Interviewer: Which surface of the target does the binder cover?

Designer: A mostly helical face of an HTH lysR-type domain-containing protein from Pseudomonadota, where hydrophobic side chains lie among polar and charged ones. The binder is a nanobody.

Interviewer: The target sequence is MLDNLRGMAVFASVVGHGSFSGSARELGITTSAVSQQIRSLENELGVVLLHRSTRKLSLTEAGESFYESAKMWSARLSKVESKLINCVMS

The starting nanobody, numbered sequentially rather than by an antibody scheme, is QVQLQESGGGLVQPGGSLRLSCAASGDILSMLITGWYRQAPGHQRELVAVKFNSGTESYTESVKGRFTISRDNARKMVYLQMNSLKPEDTAVYYCNAFILQRVGSSLRVYPYWGQGTQVTVSS

How do they meet?

Designer: The binder's CDR1 lies against target Met8, Leu45 and Phe66, and CDR2 against Asn4, Glu44 and Leu45. CDR3 follows the helix from Glu61 to Trp73, and framework residues cover Trp73 through Glu81. All the structures and outcomes here are computed from models of the interface, not measured.

Interviewer: The first variant has p.Ser106Asn and p.Val109Ser in CDR3. What do the original residues touch?

Designer: Ser106 hydrogen-bonds to target Glu61. Val109 rests against Phe66, with backbone hydrogen bonds to Ser65 and Ser69. The variant is expected to be a much weaker binder, and it has no reliable modelled placement. Losing hydrophobic cover on Phe66 may matter, but either substitution could be responsible.

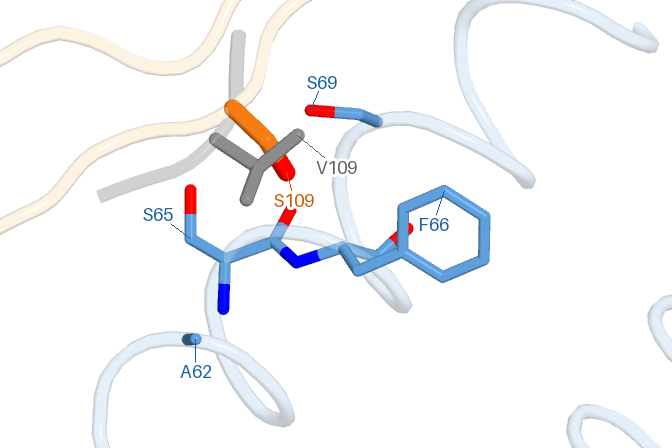
Binder p.Val109Ser beside target Ala62, Ser65, Phe66 and Ser69, with the old side chain gray, the new one orange and target residues blue. Here and below, any dashes link polar atoms that lie close in one sampled model; the text counts only contacts that most of the models share.

Interviewer: What about p.Ile33Gly with p.Arg108Ser?

Designer: Ile33, in CDR1, nestles among target Met8, Leu45 and Phe66, while Arg108 lies against Ser65. This pair is predicted to be strongly deleterious. The binding arrangement becomes uncertain. Glycine would leave that hydrophobic patch unfilled, though shortening Arg108 may contribute too.

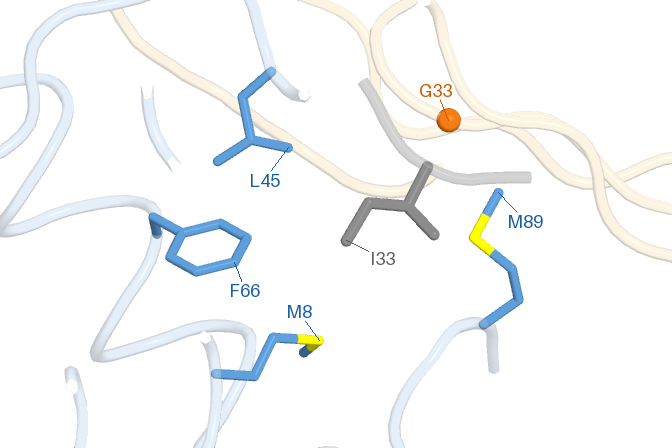
Binder p.Ile33Gly with target Met8, Leu45 and Phe66.

Interviewer: And p.Thr56Ser with p.Ser58Asp, in CDR2?

Designer: Thr56 touches target Asn4 and hydrogen-bonds to Glu44, and Ser58 hydrogen-bonds to Asn4. The variant is a better predicted binder and becomes the current lead. Ser56 keeps the Glu44 bond, while Asp58 bonds to both the side chain and backbone of Asn4 and reaches Met1 and Leu2. A carboxylate accepts hydrogen bonds well, which may suit the target's N-terminus, but the two substitutions share the credit.

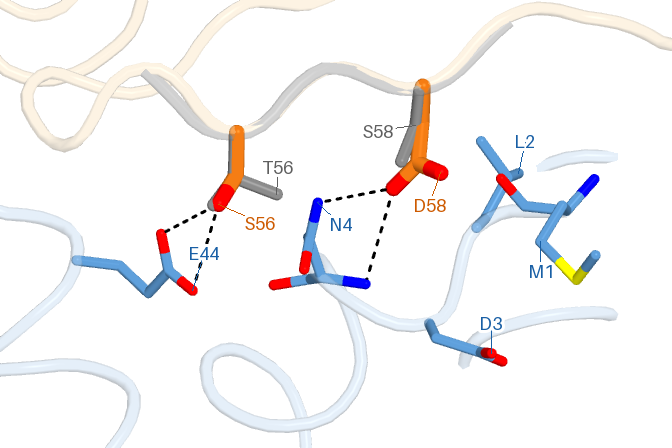
Binder p.Ser58Asp and p.Thr56Ser with target Met1, Leu2, Asn4 and Glu44.

Interviewer: On that lead, how do p.Ile33Leu and p.Phe98Leu fare?

Designer: Ile33 occupies its hydrophobic patch, and Phe98, in CDR3, spans target Met8, Phe66, Ser69, Ala70 and Trp73. Together these substitutions are expected to reduce affinity. Leu33 trades Leu45 and Phe66 for Trp73, and Leu98 loses Met8 and Ala70. Both remain hydrophobic, so shape probably matters here as well.

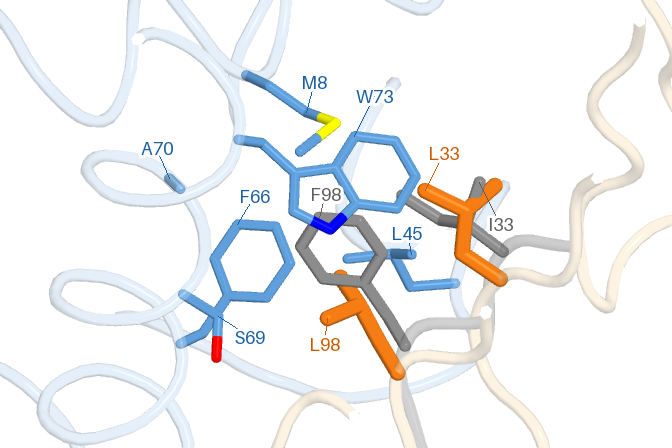
Binder p.Phe98Leu and p.Ile33Leu with target Met8, Leu45, Phe66, Ala70 and Trp73.

Interviewer: What happens with p.Leu32Ile and p.Ser54Thr?

Designer: Leu32 touches target Val47. Ser54 hydrogen-bonds to Glu44 through both backbone and side chain. The result is a far poorer predicted binder, with no dependable position on the target. Both replacements branch close to the backbone, which could crowd the loops, but that is conjecture.

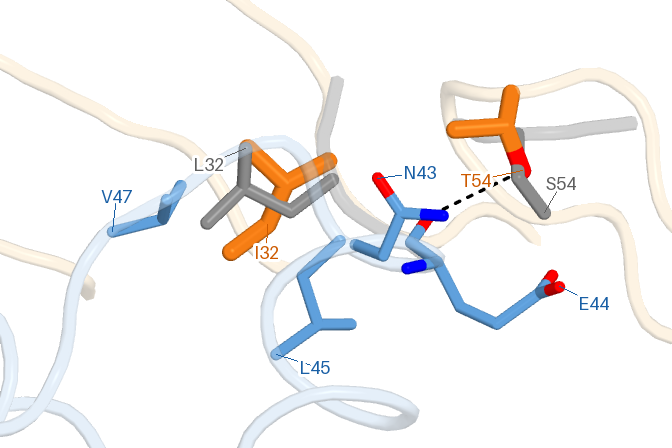
Binder p.Ser54Thr and p.Leu32Ile with target Glu44, Leu45 and Val47.

Interviewer: And p.Phe52Arg by itself?

Designer: Phe52, in CDR2, lies against target Asn4, Glu44 and Leu45. Arginine is expected to reduce affinity sharply. It forms a salt bridge with Glu44 but loses Leu45. Elsewhere, binder Leu32 leaves Val47 and Tyr37 loses its hydrogen bond to Trp73. The charge pair apparently cannot replace the ring's hydrophobic fit.

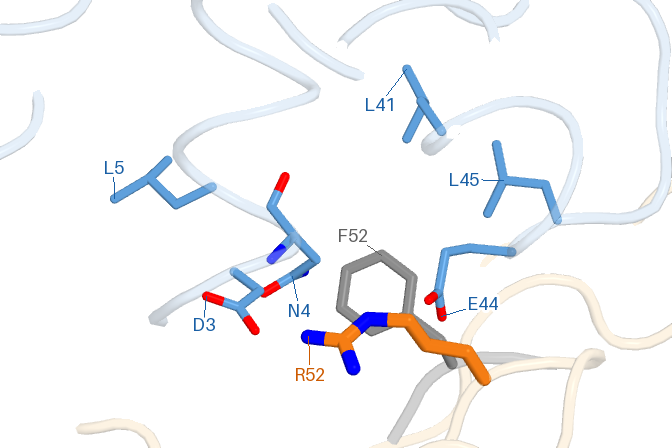
Binder p.Phe52Arg with target Asn4, Glu44 and Leu45.

Interviewer: What does p.Ser56Tyr do?

Designer: Ser56 supplies a hydrogen bond to target Glu44. With tyrosine, the nanobody is expected to be a much weaker binder. The new residue touches Met1 and Asn4 and bonds to the Met1 backbone, giving up Glu44. Serine and threonine both reach that glutamate, so a short hydroxyl side chain seems to fit best.

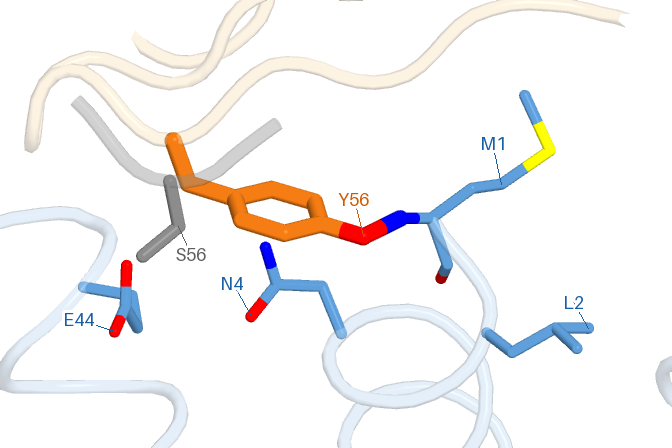
Binder p.Ser56Tyr with target Met1, Asn4 and Glu44.

Interviewer: How about p.Ile33Trp with p.Tyr59Arg?

Designer: Ile33 sits among target Met8, Leu45 and Phe66, whereas Tyr59 only grazes Met1. The combination is predicted to be highly deleterious. Trp33 keeps Met8 and reaches Leu5 and Trp73, but abandons Leu45 and Phe66. Arg59 remains peripheral. The large ring may not fit isoleucine's space, although the added charge could also count.

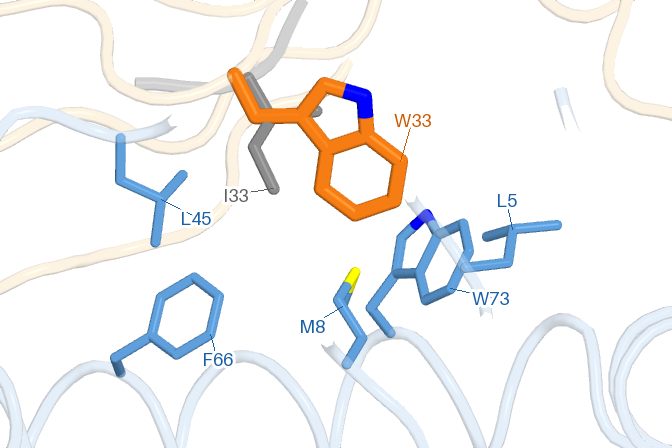
Binder p.Ile33Trp with target Leu5, Met8, Leu45, Phe66 and Trp73.

Interviewer: And p.Ser54Tyr with p.Arg108Gln?

Designer: Ser54 is hydrogen-bonded to target Glu44, and Arg108 leans on Ser65. This variant is a poorer predicted binder. Gln108 gains a hydrogen bond to Ser65. Tyr54 keeps the backbone bond and touches Gly46, but its side-chain bond to Glu44 is gone, as is that of binder Ser56. Loosening the hold on Glu44 plausibly outweighs the gains.

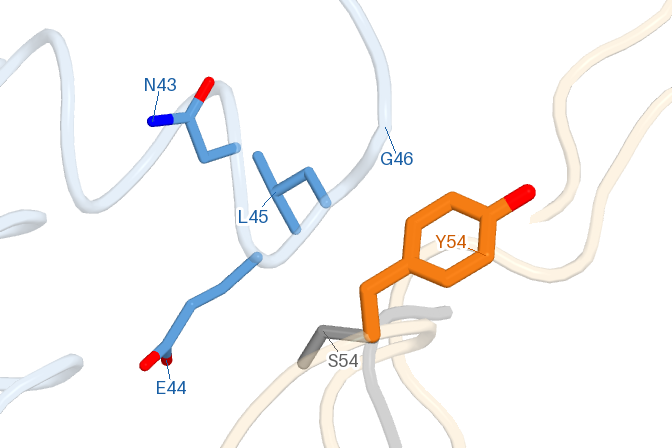
Binder p.Ser54Tyr with target Glu44, Leu45 and Gly46.

Interviewer: What about p.Ile33Val alone?

Designer: Ile33 bridges target Met8, Leu45 and Phe66. Trimming it by one carbon is expected to reduce affinity. Valine merely brushes Leu45 and loses the other contacts. With no accompanying substitution, this is good evidence that the patch needs isoleucine's reach.

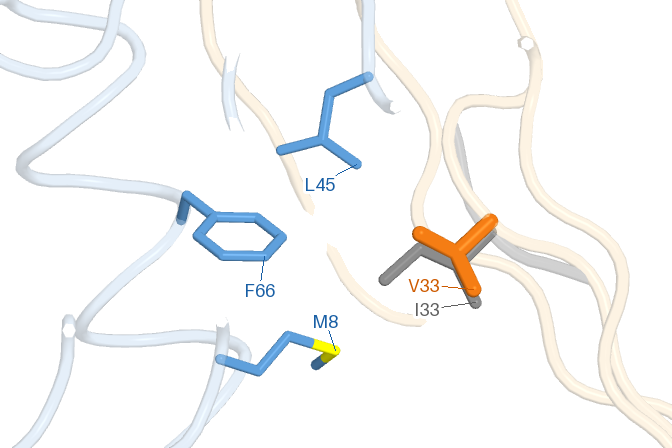
Binder p.Ile33Val with target Met8, Leu45 and Phe66.

Interviewer: And p.Leu107Thr, in CDR3?

Designer: Leu107 makes a backbone-to-backbone hydrogen bond with target Ala62. Threonine is expected to enhance affinity, so it joins Ser56 and Asp58 in the current lead. It only skims Glu61 and Ala62, without that bond, but binder Val109 now rests against Ala62. A smaller, more polar residue may let the loop settle differently, though the contacts explain the gain only partly.

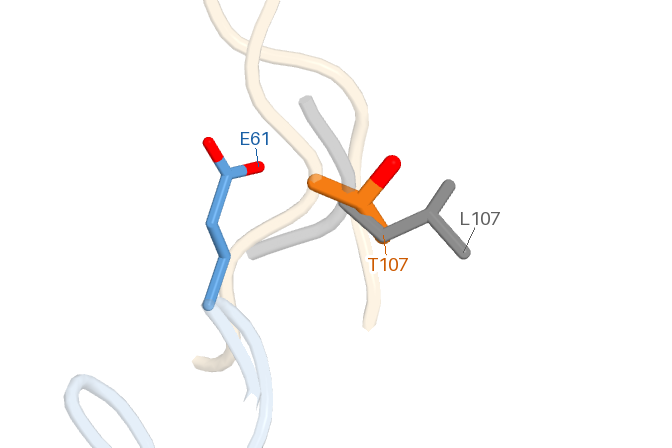
Binder p.Leu107Thr beside target Glu61.

Interviewer: What comes of p.Asn53Gly with p.Phe98Leu?

Designer: Asn53 lies against target Leu45 and hydrogen-bonds to the backbones of Glu44 and Leu45. Phe98 reaches from Met8 across to Trp73. The variant is a far poorer predicted binder. Gly53 loses those bonds and hardly meets the target, while Leu98 retains only Phe66 and Ser69. Binder Ile33 also slips off Leu45. Both sites probably suffer.

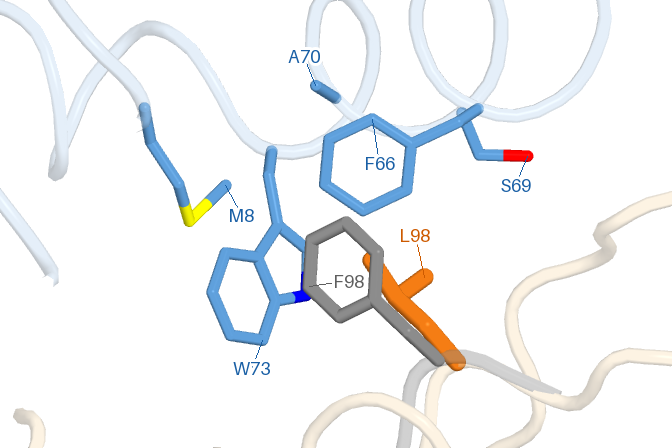
Binder p.Phe98Leu with target Met8, Phe66, Ser69, Ala70 and Trp73.

Interviewer: And p.Leu29Pro?

Designer: Leu29, in CDR1, has no lasting contact with the target. The substitution is predicted to be strongly deleterious. Proline makes no lasting contact either, and binder Phe98 loses Met8, which explains little. Proline restricts the backbone and might distort the loop carrying Leu32 and Ile33.

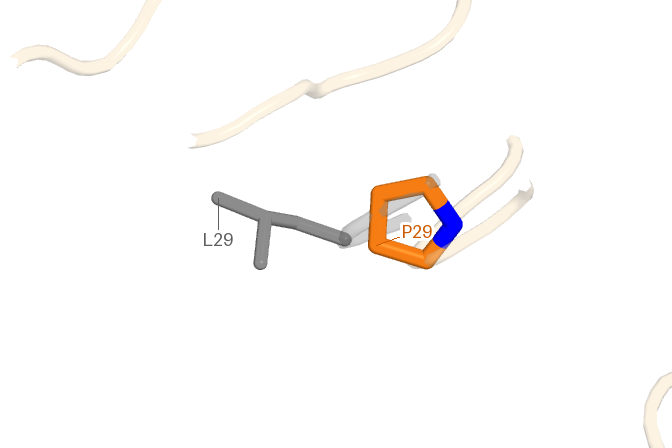
Binder p.Leu29Pro, with no target residue close enough to draw.

Interviewer: How do p.Asn53Arg and p.Phe98Ile fare?

Designer: Asn53 holds the target backbone at Glu44 and Leu45, and Phe98 covers the patch around Phe66 and Trp73. This is expected to be a much weaker binder, and no trustworthy arrangement emerges. Arginine may be too long for asparagine's bonds, and isoleucine lacks a broad ring, but their effects cannot be separated.

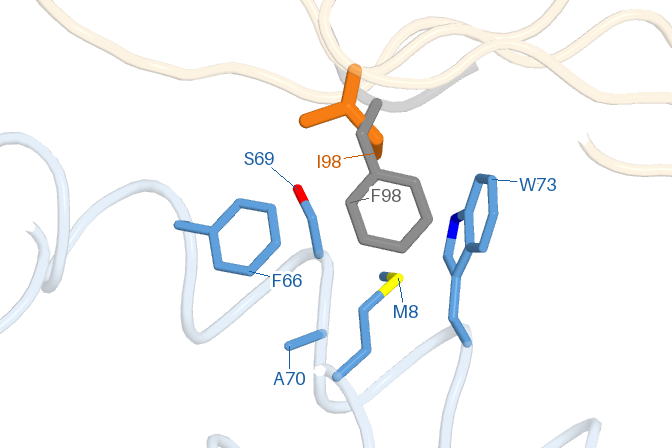
Binder p.Phe98Ile with target Met8, Phe66, Ala70 and Trp73.

Interviewer: What about p.Thr34Ser with p.Tyr59Ser?

Designer: Neither Thr34 nor Tyr59 touches the target consistently in the current lead. The pair is predicted to be beneficial, and both substitutions are carried forward. Neither serine makes a steady contact, and binder Phe98 loses Met8, so that contact seems dispensable. The contacts do not explain the improvement, which may be an indirect effect on loop shape.

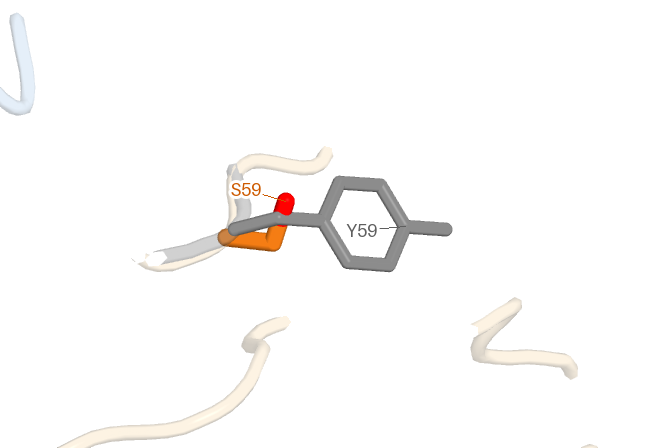
Binder p.Tyr59Ser, with no target residue near enough to show.

Interviewer: And p.Ser54Gly with p.Pro111Phe?

Designer: Ser54 bonds to target Glu44, and Pro111, in CDR3, sits against Ser69 and Met72. The variant is expected to be a weaker binder. Gly54 keeps only the backbone bond. Phe111 swaps Met72 for Trp73, which binder Trp113 no longer touches. The missing hydroxyl, competition between the rings, or both could account for it.

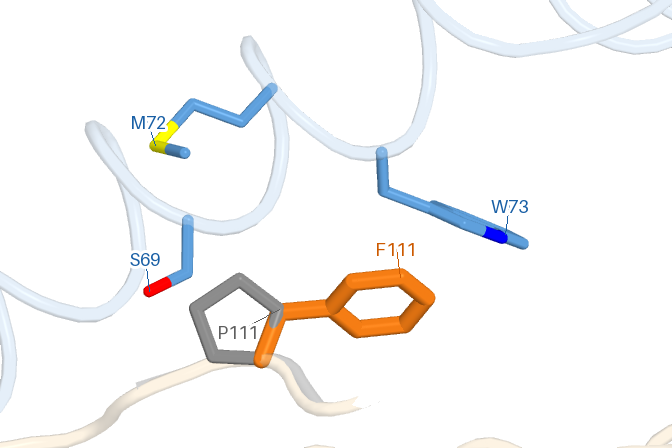
Binder p.Pro111Phe with target Ser69, Met72 and Trp73.

Interviewer: What happens with p.Ser105Arg and p.Thr107Glu?

Designer: Ser105 has no regular target contact, and Thr107 lightly touches Glu61 and Ala62. These substitutions are expected to reduce affinity. Arg105 finds no steady partner, and Glu107 restores the backbone bond to Ala62. However, binder Leu32 and Leu100 both leave Val47, and Val109 loses its close fit against Ser65. As with leucine at 107, the Ala62 bond accompanies the poorer prediction, so it may be worth less than the surrounding packing.

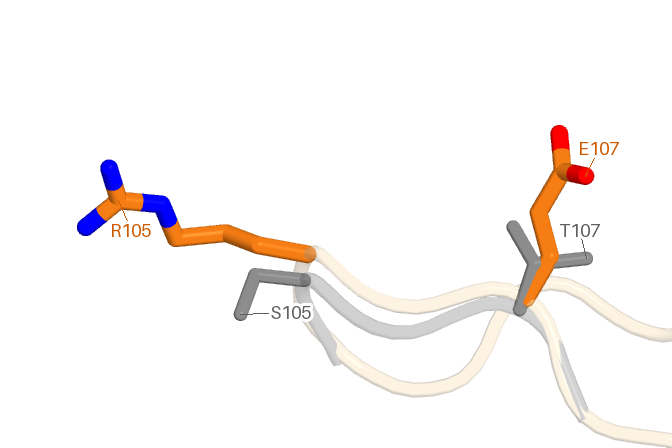
Binder p.Thr107Glu and p.Ser105Arg, with no target residue close enough to draw.

Interviewer: And p.Asn96Pro?

Designer: Asn96, at the base of CDR3, just brushes target Trp73. Proline there is predicted to be severely deleterious, leaving the binder without a convincing placement. So light a contact hardly explains that. More likely, proline, which lacks a backbone amide hydrogen, disrupts the strand supporting CDR3.

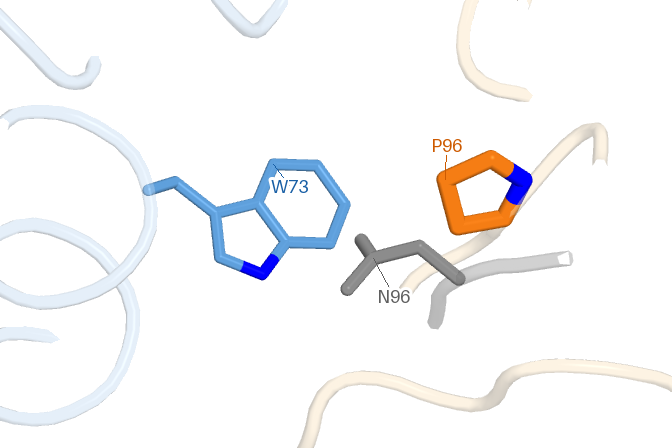
Binder p.Asn96Pro beside target Trp73.

Interviewer: What about p.Ile33Ser with p.Leu100Gln?

Designer: Ile33 contacts target Met8, Leu45 and Phe66, and Leu100 rests on Val47. The variant is a far poorer predicted binder, and how it would sit is unclear. Both substitutions put polar groups against hydrophobic surface, probably sacrificing burial without gaining a bonding partner.

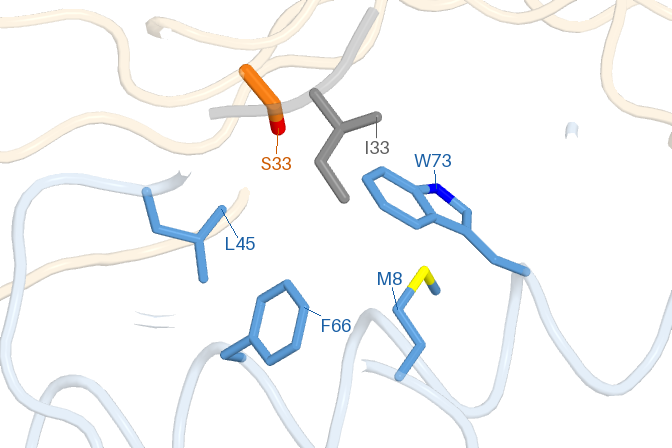
Binder p.Ile33Ser with target Met8, Leu45, Phe66 and Trp73.

Interviewer: Which design comes out best overall?

Designer: The one carrying p.Thr34Ser, p.Thr56Ser, p.Ser58Asp, p.Tyr59Ser and p.Leu107Thr. It is expected to be a much stronger binder than the start, with moderate confidence in its modelled interface. There, Asp58 touches target Leu2 but no longer shows its bonds to Asn4.

Its sequence is QVQLQESGGGLVQPGGSLRLSCAASGDILSMLISGWYRQAPGHQRELVAVKFNSGSEDSTESVKGRFTISRDNARKMVYLQMNSLKPEDTAVYYCNAFILQRVGSSTRVYPYWGQGTQVTVSS

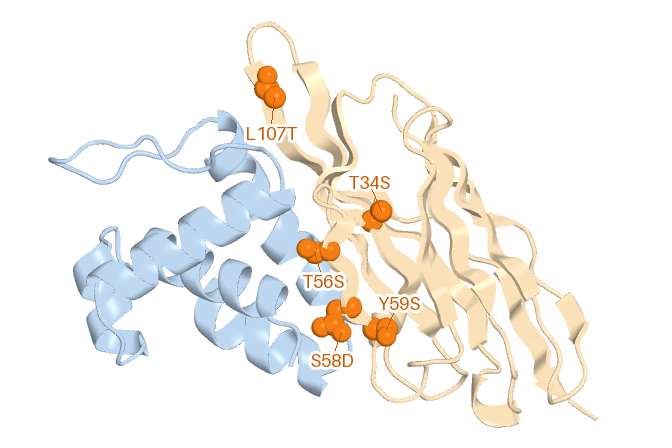
The whole final complex, with the target pale blue, the binder pale orange and side chains that differ from the start as orange spheres.

Interviewer: So what does this target want from a binder?

Designer: The predictions favor a closely fitted hydrophobic center: binder Ile33 against target Met8, Leu45 and Phe66, and Phe52 against Leu45. They also support keeping Phe98 and Val109 along the helix bearing Phe66, and Leu32 and Leu100 on Val47, though those were only changed in pairs. Framework Tyr37 and Trp113, which cover target Trp73, remain untested.

At the edge, the predictions favor short polar side chains: binder Ser54 and Ser56 bonding to target Glu44, Asn53 holding the Leu45 backbone, Asp58 near the N-terminus and Thr107 beside Glu61. Serines at 34 and 59 are favored together, for unclear reasons.

They argue against shrinking or reshaping Ile33, trading the Phe52 ring for a salt bridge, placing bulky rings at 54 or 56, and introducing proline at 29 or 96. A new hydrogen bond or charge pair seems unlikely to compensate when it disturbs the existing fit.